# Reading a nanobody interface with glycine cleavage protein H

The target is glycine cleavage system protein H from Nitrososphaerota, possibly a single domain of it. The binding site spans several strands, their neighbouring loops and a short stretch of helix, mixing nonpolar and charged side chains.

Target sequence: MEVVWKMAAVSALVGKLFTSKASHGMWVRFEQGDDVSEILARVGLLKEAAESVGTIEFVRVLPKGRLVTRGHPFGSVEHGMRVMLLRSPVSGWIVEVNERLRGRPELINEDPYGEGWIAVLRPINYEEDARYFGEVAK

Starting nanobody (VHH): QVQLVEYGGGSVQAGGYLRLSCVASGSTSSIAWTGWYRQAPGKERELVASIFYDGYTDYADSVKGRFTISRDNAKNTVYLQMNSLKPEDTAVYYCAALTWERLIYPYWGQGTQVTVSS

Backbone model:
Amino acid sequence: MEVVWKMAAVSALVGKLFTSKASHGMWVRFEQGDDVSEILARVGLLKEAAESVGTIEFVRVLPKGRLVTRGHPFGSVEHGMRVMLLRSPVSGWIVEVNERLRGRPELINEDPYGEGWIAVLRPINYEEDARYFGEVAK
Amino acid sequence: QVQLVEYGGGSVQAGGYLRLSCVASGSTSSIAWTGWYRQAPGKERELVASIFYDGYTDYADSVKGRFTISRDNAKNTVYLQMNSLKPEDTAVYYCAALTWERLIYPYWGQGTQVTVSS
């Protein structure tokens, strides 16, 4: 019974784009992982946030395997003298980092919701994280 | 609000060492990230080393193995230990800090000159 309700709640989140009160300027999209019960959180910068920094010249992200607390920095983006901390919408483990940003950090500006994604996290408690979410009107 | 002051710059011969200090005052508990930048004449500013709130450090390739960033929370100070200095390390070194409540404009120190002669 609980597993069925949990799987139904996961299905309702997958594919939707959210913002979080805990993470200024970032979007999060839940995705189904390799296991049917696994949920992953893809994160990146909102278009408006990326524009406020400028054309991104450098991106730094904590390595795979690090645990990040919701609202805490897990990386940064940089343009000139401007440096924006990337604060996580979820508490979870970093499982992937977008390696294309090493050579093309401006993808964050050019395709913020697609190829400009920054990291994928495995949430510890996505239901708790979701309490901070709002939907992106885009 | 946070104020940053750099100390420890000076002149040394190639192969020498220096330790820079970045002393923070004000709302220091809100600092989530501190970075050391440098800018040589005619060159773009570059991030040399940084330290996150949780102690994670990162370095530019040009200084890995020679420079070490560290933090003493009791003194509100972030250090840059610079060993095996080379003439190409000559620059003005700046510290910068980001706080939890301030998104894209770090607080900057005034800078300290490091000169490495051969």

Residues are numbered sequentially along each chain, without an antibody numbering scheme. All structures are computed, and every verdict on binding rests on a predicted score for the interface rather than a measurement. Each round alters the current lead, initially the starting nanobody, and is compared with it.

## CDR3 and CDR2 side chains

Problem 1. In CDR3, what does I104P do?

Solution. It is predicted to be severely damaging. Binder Ile104 rests against target Ser52, Val53, Arg82 and Met84 and forms a backbone hydrogen bond with target Val83. The proline variant has no reliable pose. Proline lacks an amide hydrogen and restricts the backbone, so it probably disrupts this pairing.

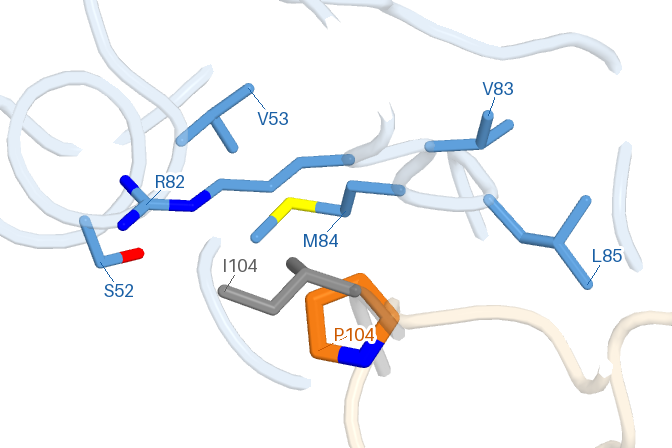
I104P, overlaid on the earlier pose near target Ser52, Val83 and Met84, with the old side chain gray, the new one orange and target residues blue. These views use one predicted model apiece and draw its polar contacts as dashes; the text counts only contacts that most of the models share.

Problem 2. How does Y53K+D54R+Y56E fare in CDR2?

Solution. It ranks lower. Binder Tyr53 hydrogen-bonds to target His72 and lies against it and Pro73, binder Tyr56 covers target Leu62 and Arg66, and binder Asp54 has no steady partner. With all three replaced, no dependable pose emerges. Losing two aromatic rings is a plausible cause, but the changes cannot be separated here.

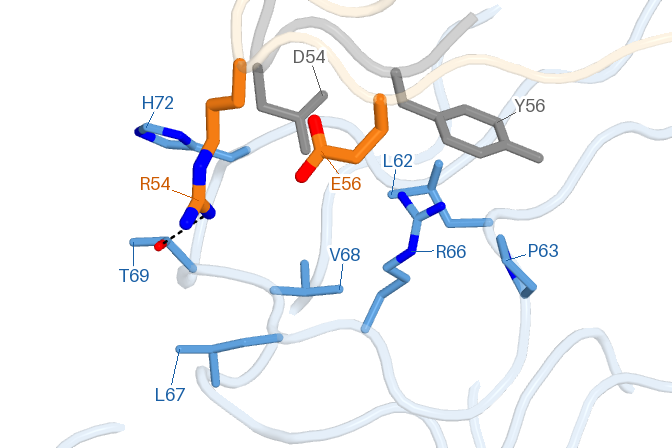
Y56E and D54R near target Leu62, Arg66 and His72.

Problem 3. What about Y56E alone?

Solution. The predicted effect is strongly negative. Glutamate might seem a natural partner for target Arg66, yet the model cannot place this variant with confidence. The tyrosine's broad contact with target Leu62 and Arg66 apparently matters more than a complementary charge.

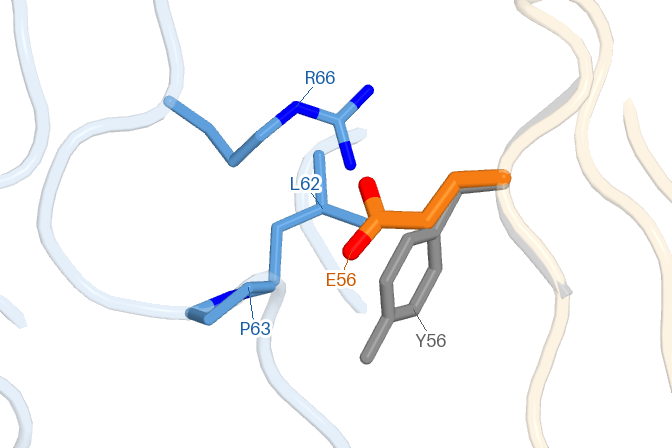
Y56E, overlaid on the earlier pose, with target Leu62, Pro63 and Arg66.

## Beside the target's His24 and Pro73

Problem 4. How does R102P in CDR3 compare?

Solution. It is predicted to be advantageous and becomes the current lead. Binder Arg102 has no steady contact, whereas Pro102 settles against target His24. Proline may also hold the loop in a suitable shape.

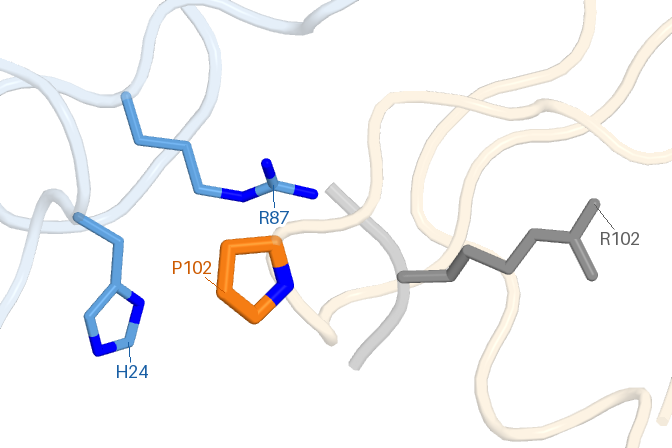
R102P with target His24 and Arg87, the old binder overlaid on the new pose.

Problem 5. What follows from adding a hydroxyl to CDR2 with F52Y?

Solution. The variant ranks far higher, and the change is carried forward. Both rings touch target Leu62 and Pro73, while elsewhere binder Tyr105 moves from target Arg82 to Met81. No new hydrogen bond appears for the hydroxyl, so the contacts do not explain the size of the gain.

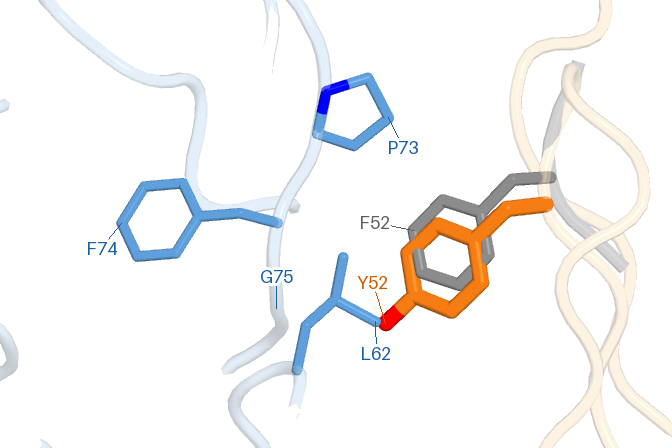
F52Y beside target Leu62, Pro73 and Gly75.

## The strand around target Val83

Problem 6. Threonine is branched like isoleucine, but smaller and polar. How does I104T do?

Solution. It is far inferior by the score. In the current lead, binder Ile104 contacts target Ser52 and Met84 and pairs with the Val83 backbone, but the variant finds no convincing pose. In this loop arrangement, threonine probably offers too little nonpolar surface.

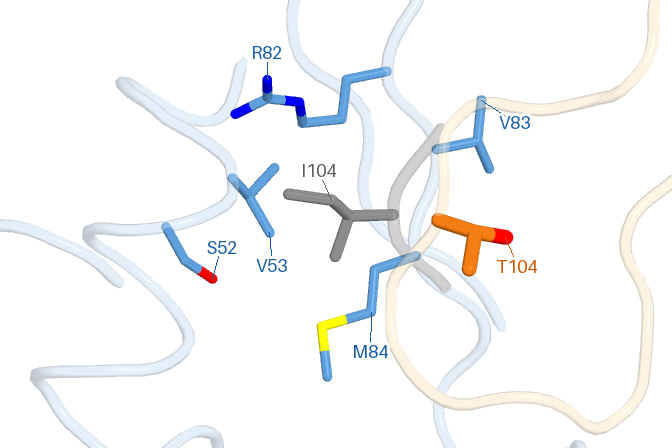
I104T near target Ser52, Val83 and Met84.

Problem 7. What is the effect of P106A, further along CDR3?

Solution. The predicted effect is heavily negative. Alanine still touches target Val83, and binder Leu98 gains target Met84. However, binder Ile104 loses Met84, Tyr105 slips from target Met81 to Arg82, and Glu101 loses a backbone hydrogen bond to target Arg87. Proline seems to brace this version of the loop.

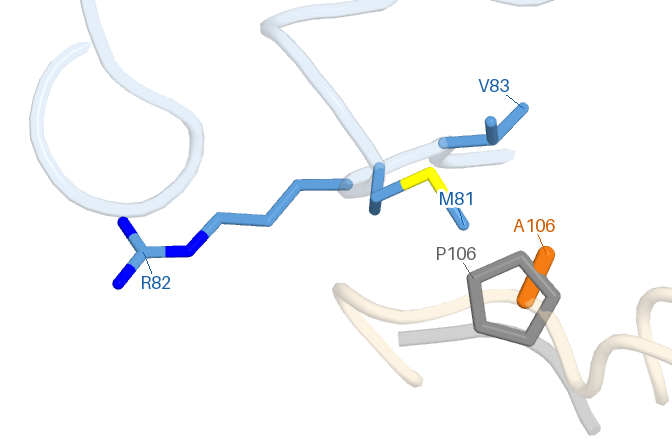
P106A beside target Met81, Arg82 and Val83.

## The Leu62 patch and the CDR3 tip

Problem 8. Where does Y52H rank?

Solution. It ranks far lower. Binder Tyr52 spans target Leu62 and Pro73, while the histidine variant has no trustworthy pose. A smaller, more polar ring is probably a poor cover for these nonpolar residues.

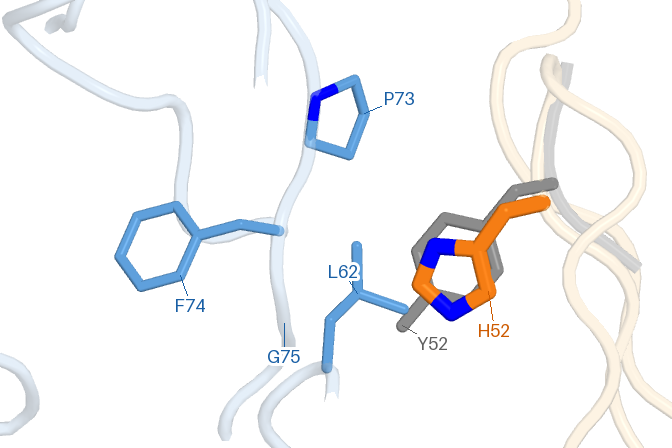
Y52H near target Leu62 and Pro73.

Problem 9. What happens with P102D?

Solution. It is predicted to be very damaging. Aspartate gives up proline's contact with target His24. Binder Leu103 gains a backbone hydrogen bond with target Leu85 and touches Arg87, but binder Thr99 and Glu101 lose their backbone bonds to that arginine, and Ile104 leaves target Ser52. The loop appears to rearrange without its proline.

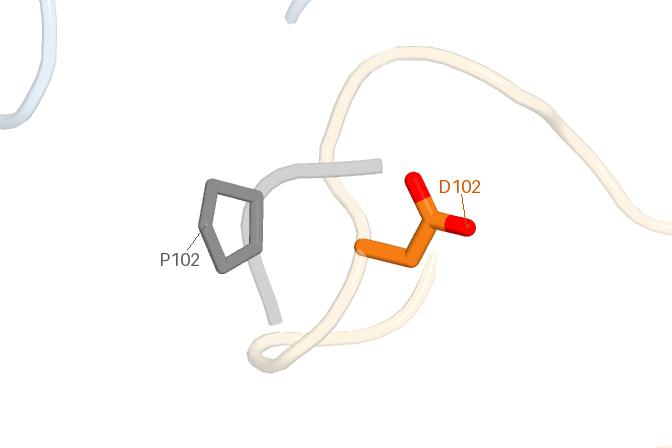
P102D, with the old binder overlaid on the new pose and no target residue close enough to draw.

Problem 10. How does Y52R+Y53V+Y105L compare?

Solution. By the score it is much inferior. Binder Arg52 hydrogen-bonds to the backbone of target Pro73 in place of ring packing, and binder Val53 loses tyrosine's hold on target His72 and Pro73. Binder Leu105 contacts target Arg82 instead of Met81. A salt bridge from binder Asp54 to target Arg66 also disappears. Lost aromatic surface may be responsible, though no single change can be blamed.

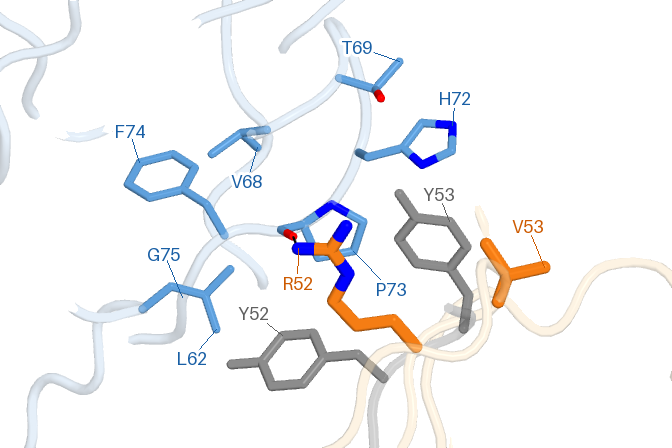
Y52R and Y53V near target Leu62, His72 and Pro73.

Problem 11. What does a larger ring do in P102Y?

Solution. The variant ranks well below the current lead. Tyrosine touches target His24 just as proline does, so the contacts leave the drop unexplained. Together with the arginine and aspartate results, this suggests that proline contributes mainly through backbone shape.

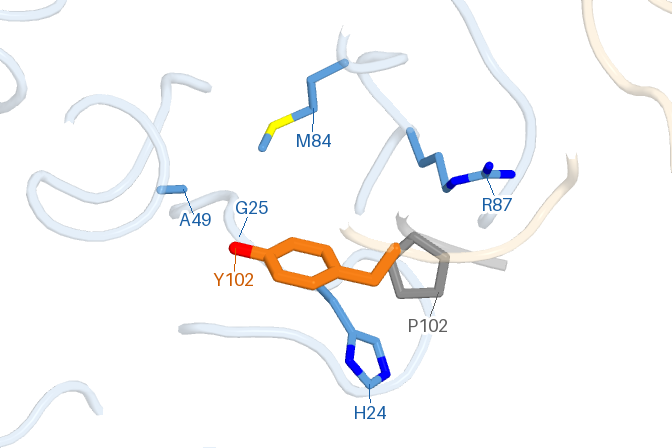
P102Y near target His24, Met84 and Arg87.

## CDR3 along the strand and helix

Problem 12. How does P106L fare?

Solution. The predicted effect is sharply negative. Binder Pro106 sits on target Val83, and with leucine the pose becomes uncertain. Since both a smaller and a larger nonpolar residue do poorly as single changes, proline's rigidity probably matters in this loop.

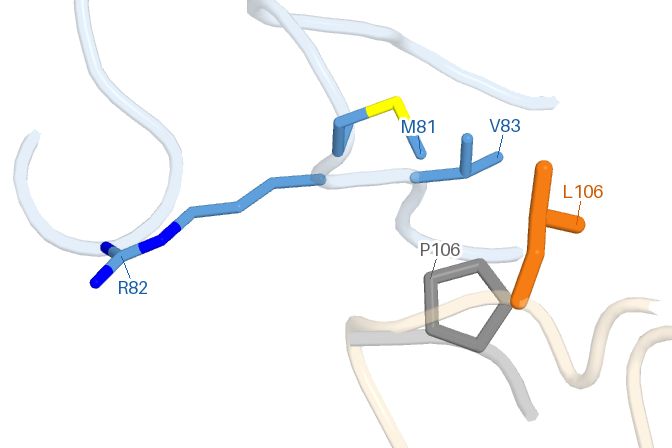
P106L near target Met81, Arg82 and Val83.

Problem 13. What comes of S29F+P102N+I104T?

Solution. It ranks far lower. Position 29 in CDR1 has no steady contact before or after, and binder Asn102 loses target His24. Binder Thr104 keeps the backbone bond to target Val83 but not the packing on Ser52 and Met84. Despite new contacts from binder Trp33 and Leu103, residues 99 to 101 all lose their backbone bonds to target Arg87. The pattern fits a displaced loop, with individual contributions unresolved.

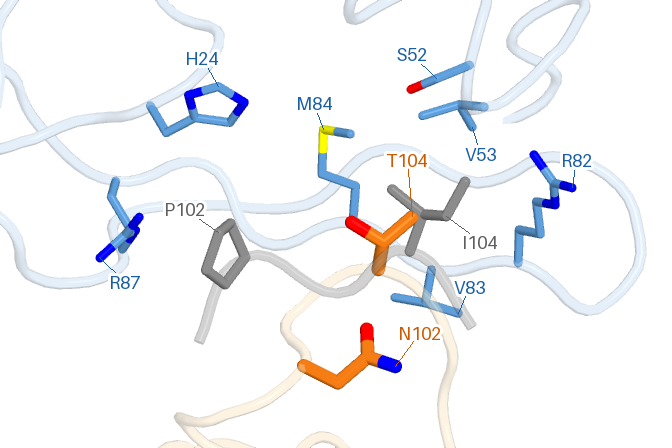
I104T and P102N near target His24, Val83, Met84 and Arg87.

Problem 14. What is the outcome of I104T+Y105F+P106A?

Solution. The combination is superior by the score and becomes the current lead. Binder Thr104 only grazes target Val83 and Met84. Binder Phe105 takes over the patch of target Ser52, Val53, Arg82 and Met84, whereas Tyr105 lay on Met81. Binder Ala106 now makes the backbone hydrogen bond with target Val83. Binder Leu98 and Leu103 gain target Met84 and His24 respectively, while Glu101 loses its bond to target Arg87.

I104T and P106A are each damaging alone, so the loop appears to have shifted its register as a unit. Phenylalanine inherits isoleucine's packing role, and alanine has an amide hydrogen that proline cannot offer. Y105F is not tried alone, so the credit belongs to the set.

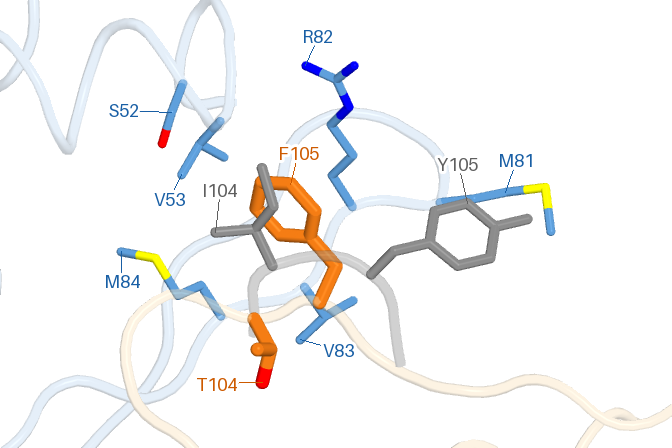
Y105F and I104T against target Ser52, Val53, Arg82 and Met84.

Problem 15. What does removing a large CDR3 side chain with W100S do?

Solution. It is predicted to be tolerated, ranking about level, and the current lead keeps Trp100. Serine loses the packing on target His72 and Pro73 but retains the backbone hydrogen bond to target Arg87, and binder Arg45 gains target Met81. The tryptophan ring seems to add little.

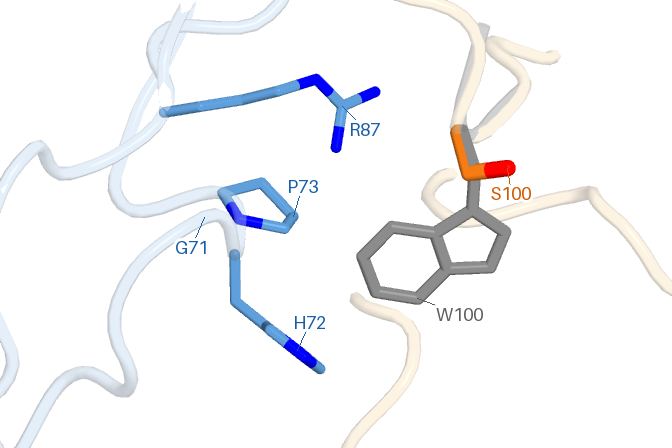
W100S near target His72, Pro73 and Arg87.

## Aromatic contacts across the CDRs

Problem 16. How does Y53F+T104I+F105Y compare?

Solution. It is predicted to be highly damaging. Binder Phe53 still lies on target His72 and Pro73 but cannot hydrogen-bond to the histidine. Binder Ile104 is as peripheral as threonine was. Binder Tyr105 gains hydrogen bonds to target Ser52 and keeps Arg82 and Met84, but no longer packs on Ser52 or Val53. Either hydroxyl change could be costly, and the new bonds evidently do not compensate.

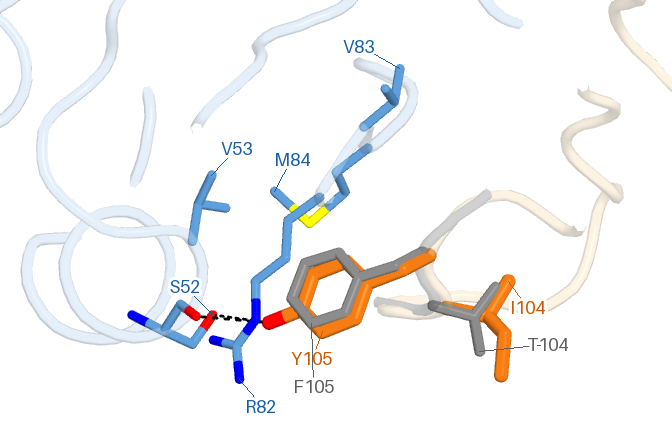
F105Y and T104I near target Ser52, Val53, Arg82 and Met84.

Problem 17. What is the result of W33H+Y52L+D54E?

Solution. The variant is greatly inferior by the score. In the current lead, binder Trp33 touches target Leu85, Tyr52 covers target Leu62 and Pro73, and Asp54 forms a salt bridge with target Arg66. The variant has no credible pose. Reduced ring surface is a possible cause, but none of these changes is isolated.

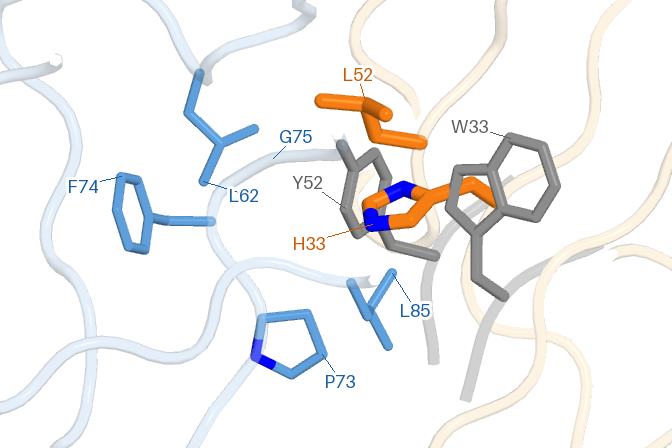
Y52L and W33H near target Leu62, Pro73 and Leu85.

Problem 18. How does Y56N do?

Solution. The predicted effect is negative. Asparagine hydrogen-bonds to target Arg66 but gives up tyrosine's packing on Leu62, Pro63 and Arg66, and binder Asp54 loses its salt bridge. As with glutamate, a polar partner seems a poor substitute for the ring.

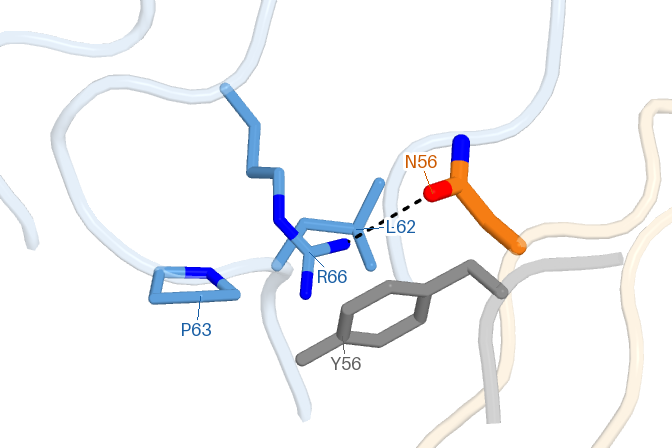
Y56N beside target Leu62, Pro63 and Arg66.

## What this target wants from a binder

The best design comes from round 14 and carries F52Y+R102P+I104T+Y105F+P106A. It ranks far higher than the start, and its interface is predicted with confidence.

Final nanobody: QVQLVEYGGGSVQAGGYLRLSCVASGSTSSIAWTGWYRQAPGKERELVASIYYDGYTDYADSVKGRFTISRDNAKNTVYLQMNSLKPEDTAVYYCAALTWEPLTFAYWGQGTQVTVSS

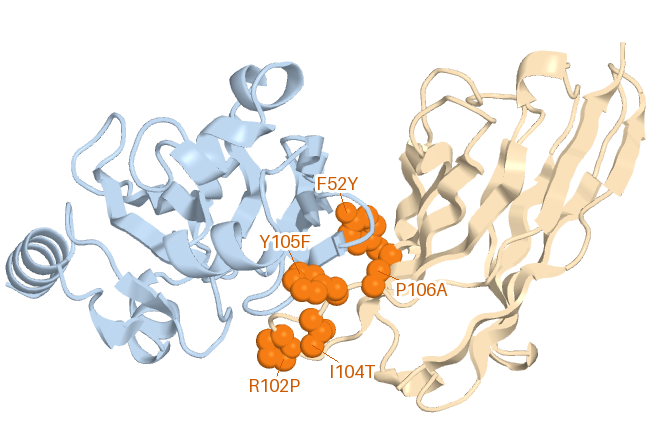
The final complex, with the target pale blue, the binder pale orange and side chains that differ from the start as orange spheres.

In CDR2, the predictions favor tyrosines at binder positions 52 and 56, over target Leu62, Pro63, Arg66 and Pro73. Binder Tyr53 at target His72 and Asp54 at target Arg66 complete this surface, although neither is tested alone.

In CDR3, they favor proline at 102 beside target His24, a large nonpolar side chain on the target patch around Ser52 and Met84, and backbone pairing with target Val83. Binder Ile104 does both latter jobs when Pro106 is present. The higher-ranking arrangement divides them between Phe105 and Ala106, with Thr104 at the edge. Position 100 tolerates a small residue while its backbone still meets target Arg87.

Binder Trp33 and Leu98 cover target Leu85, and framework Tyr37, Leu47 and Trp108 meet target Glu78, Arg60 and Met81 respectively. Their individual importance is untested.

The predictions argue against trading the CDR2 rings for charged or small polar residues, replacing Pro102, or changing position 104 or 106 alone in the original arrangement. An added hydrogen bond does not rescue any variant here that also gives up ring packing.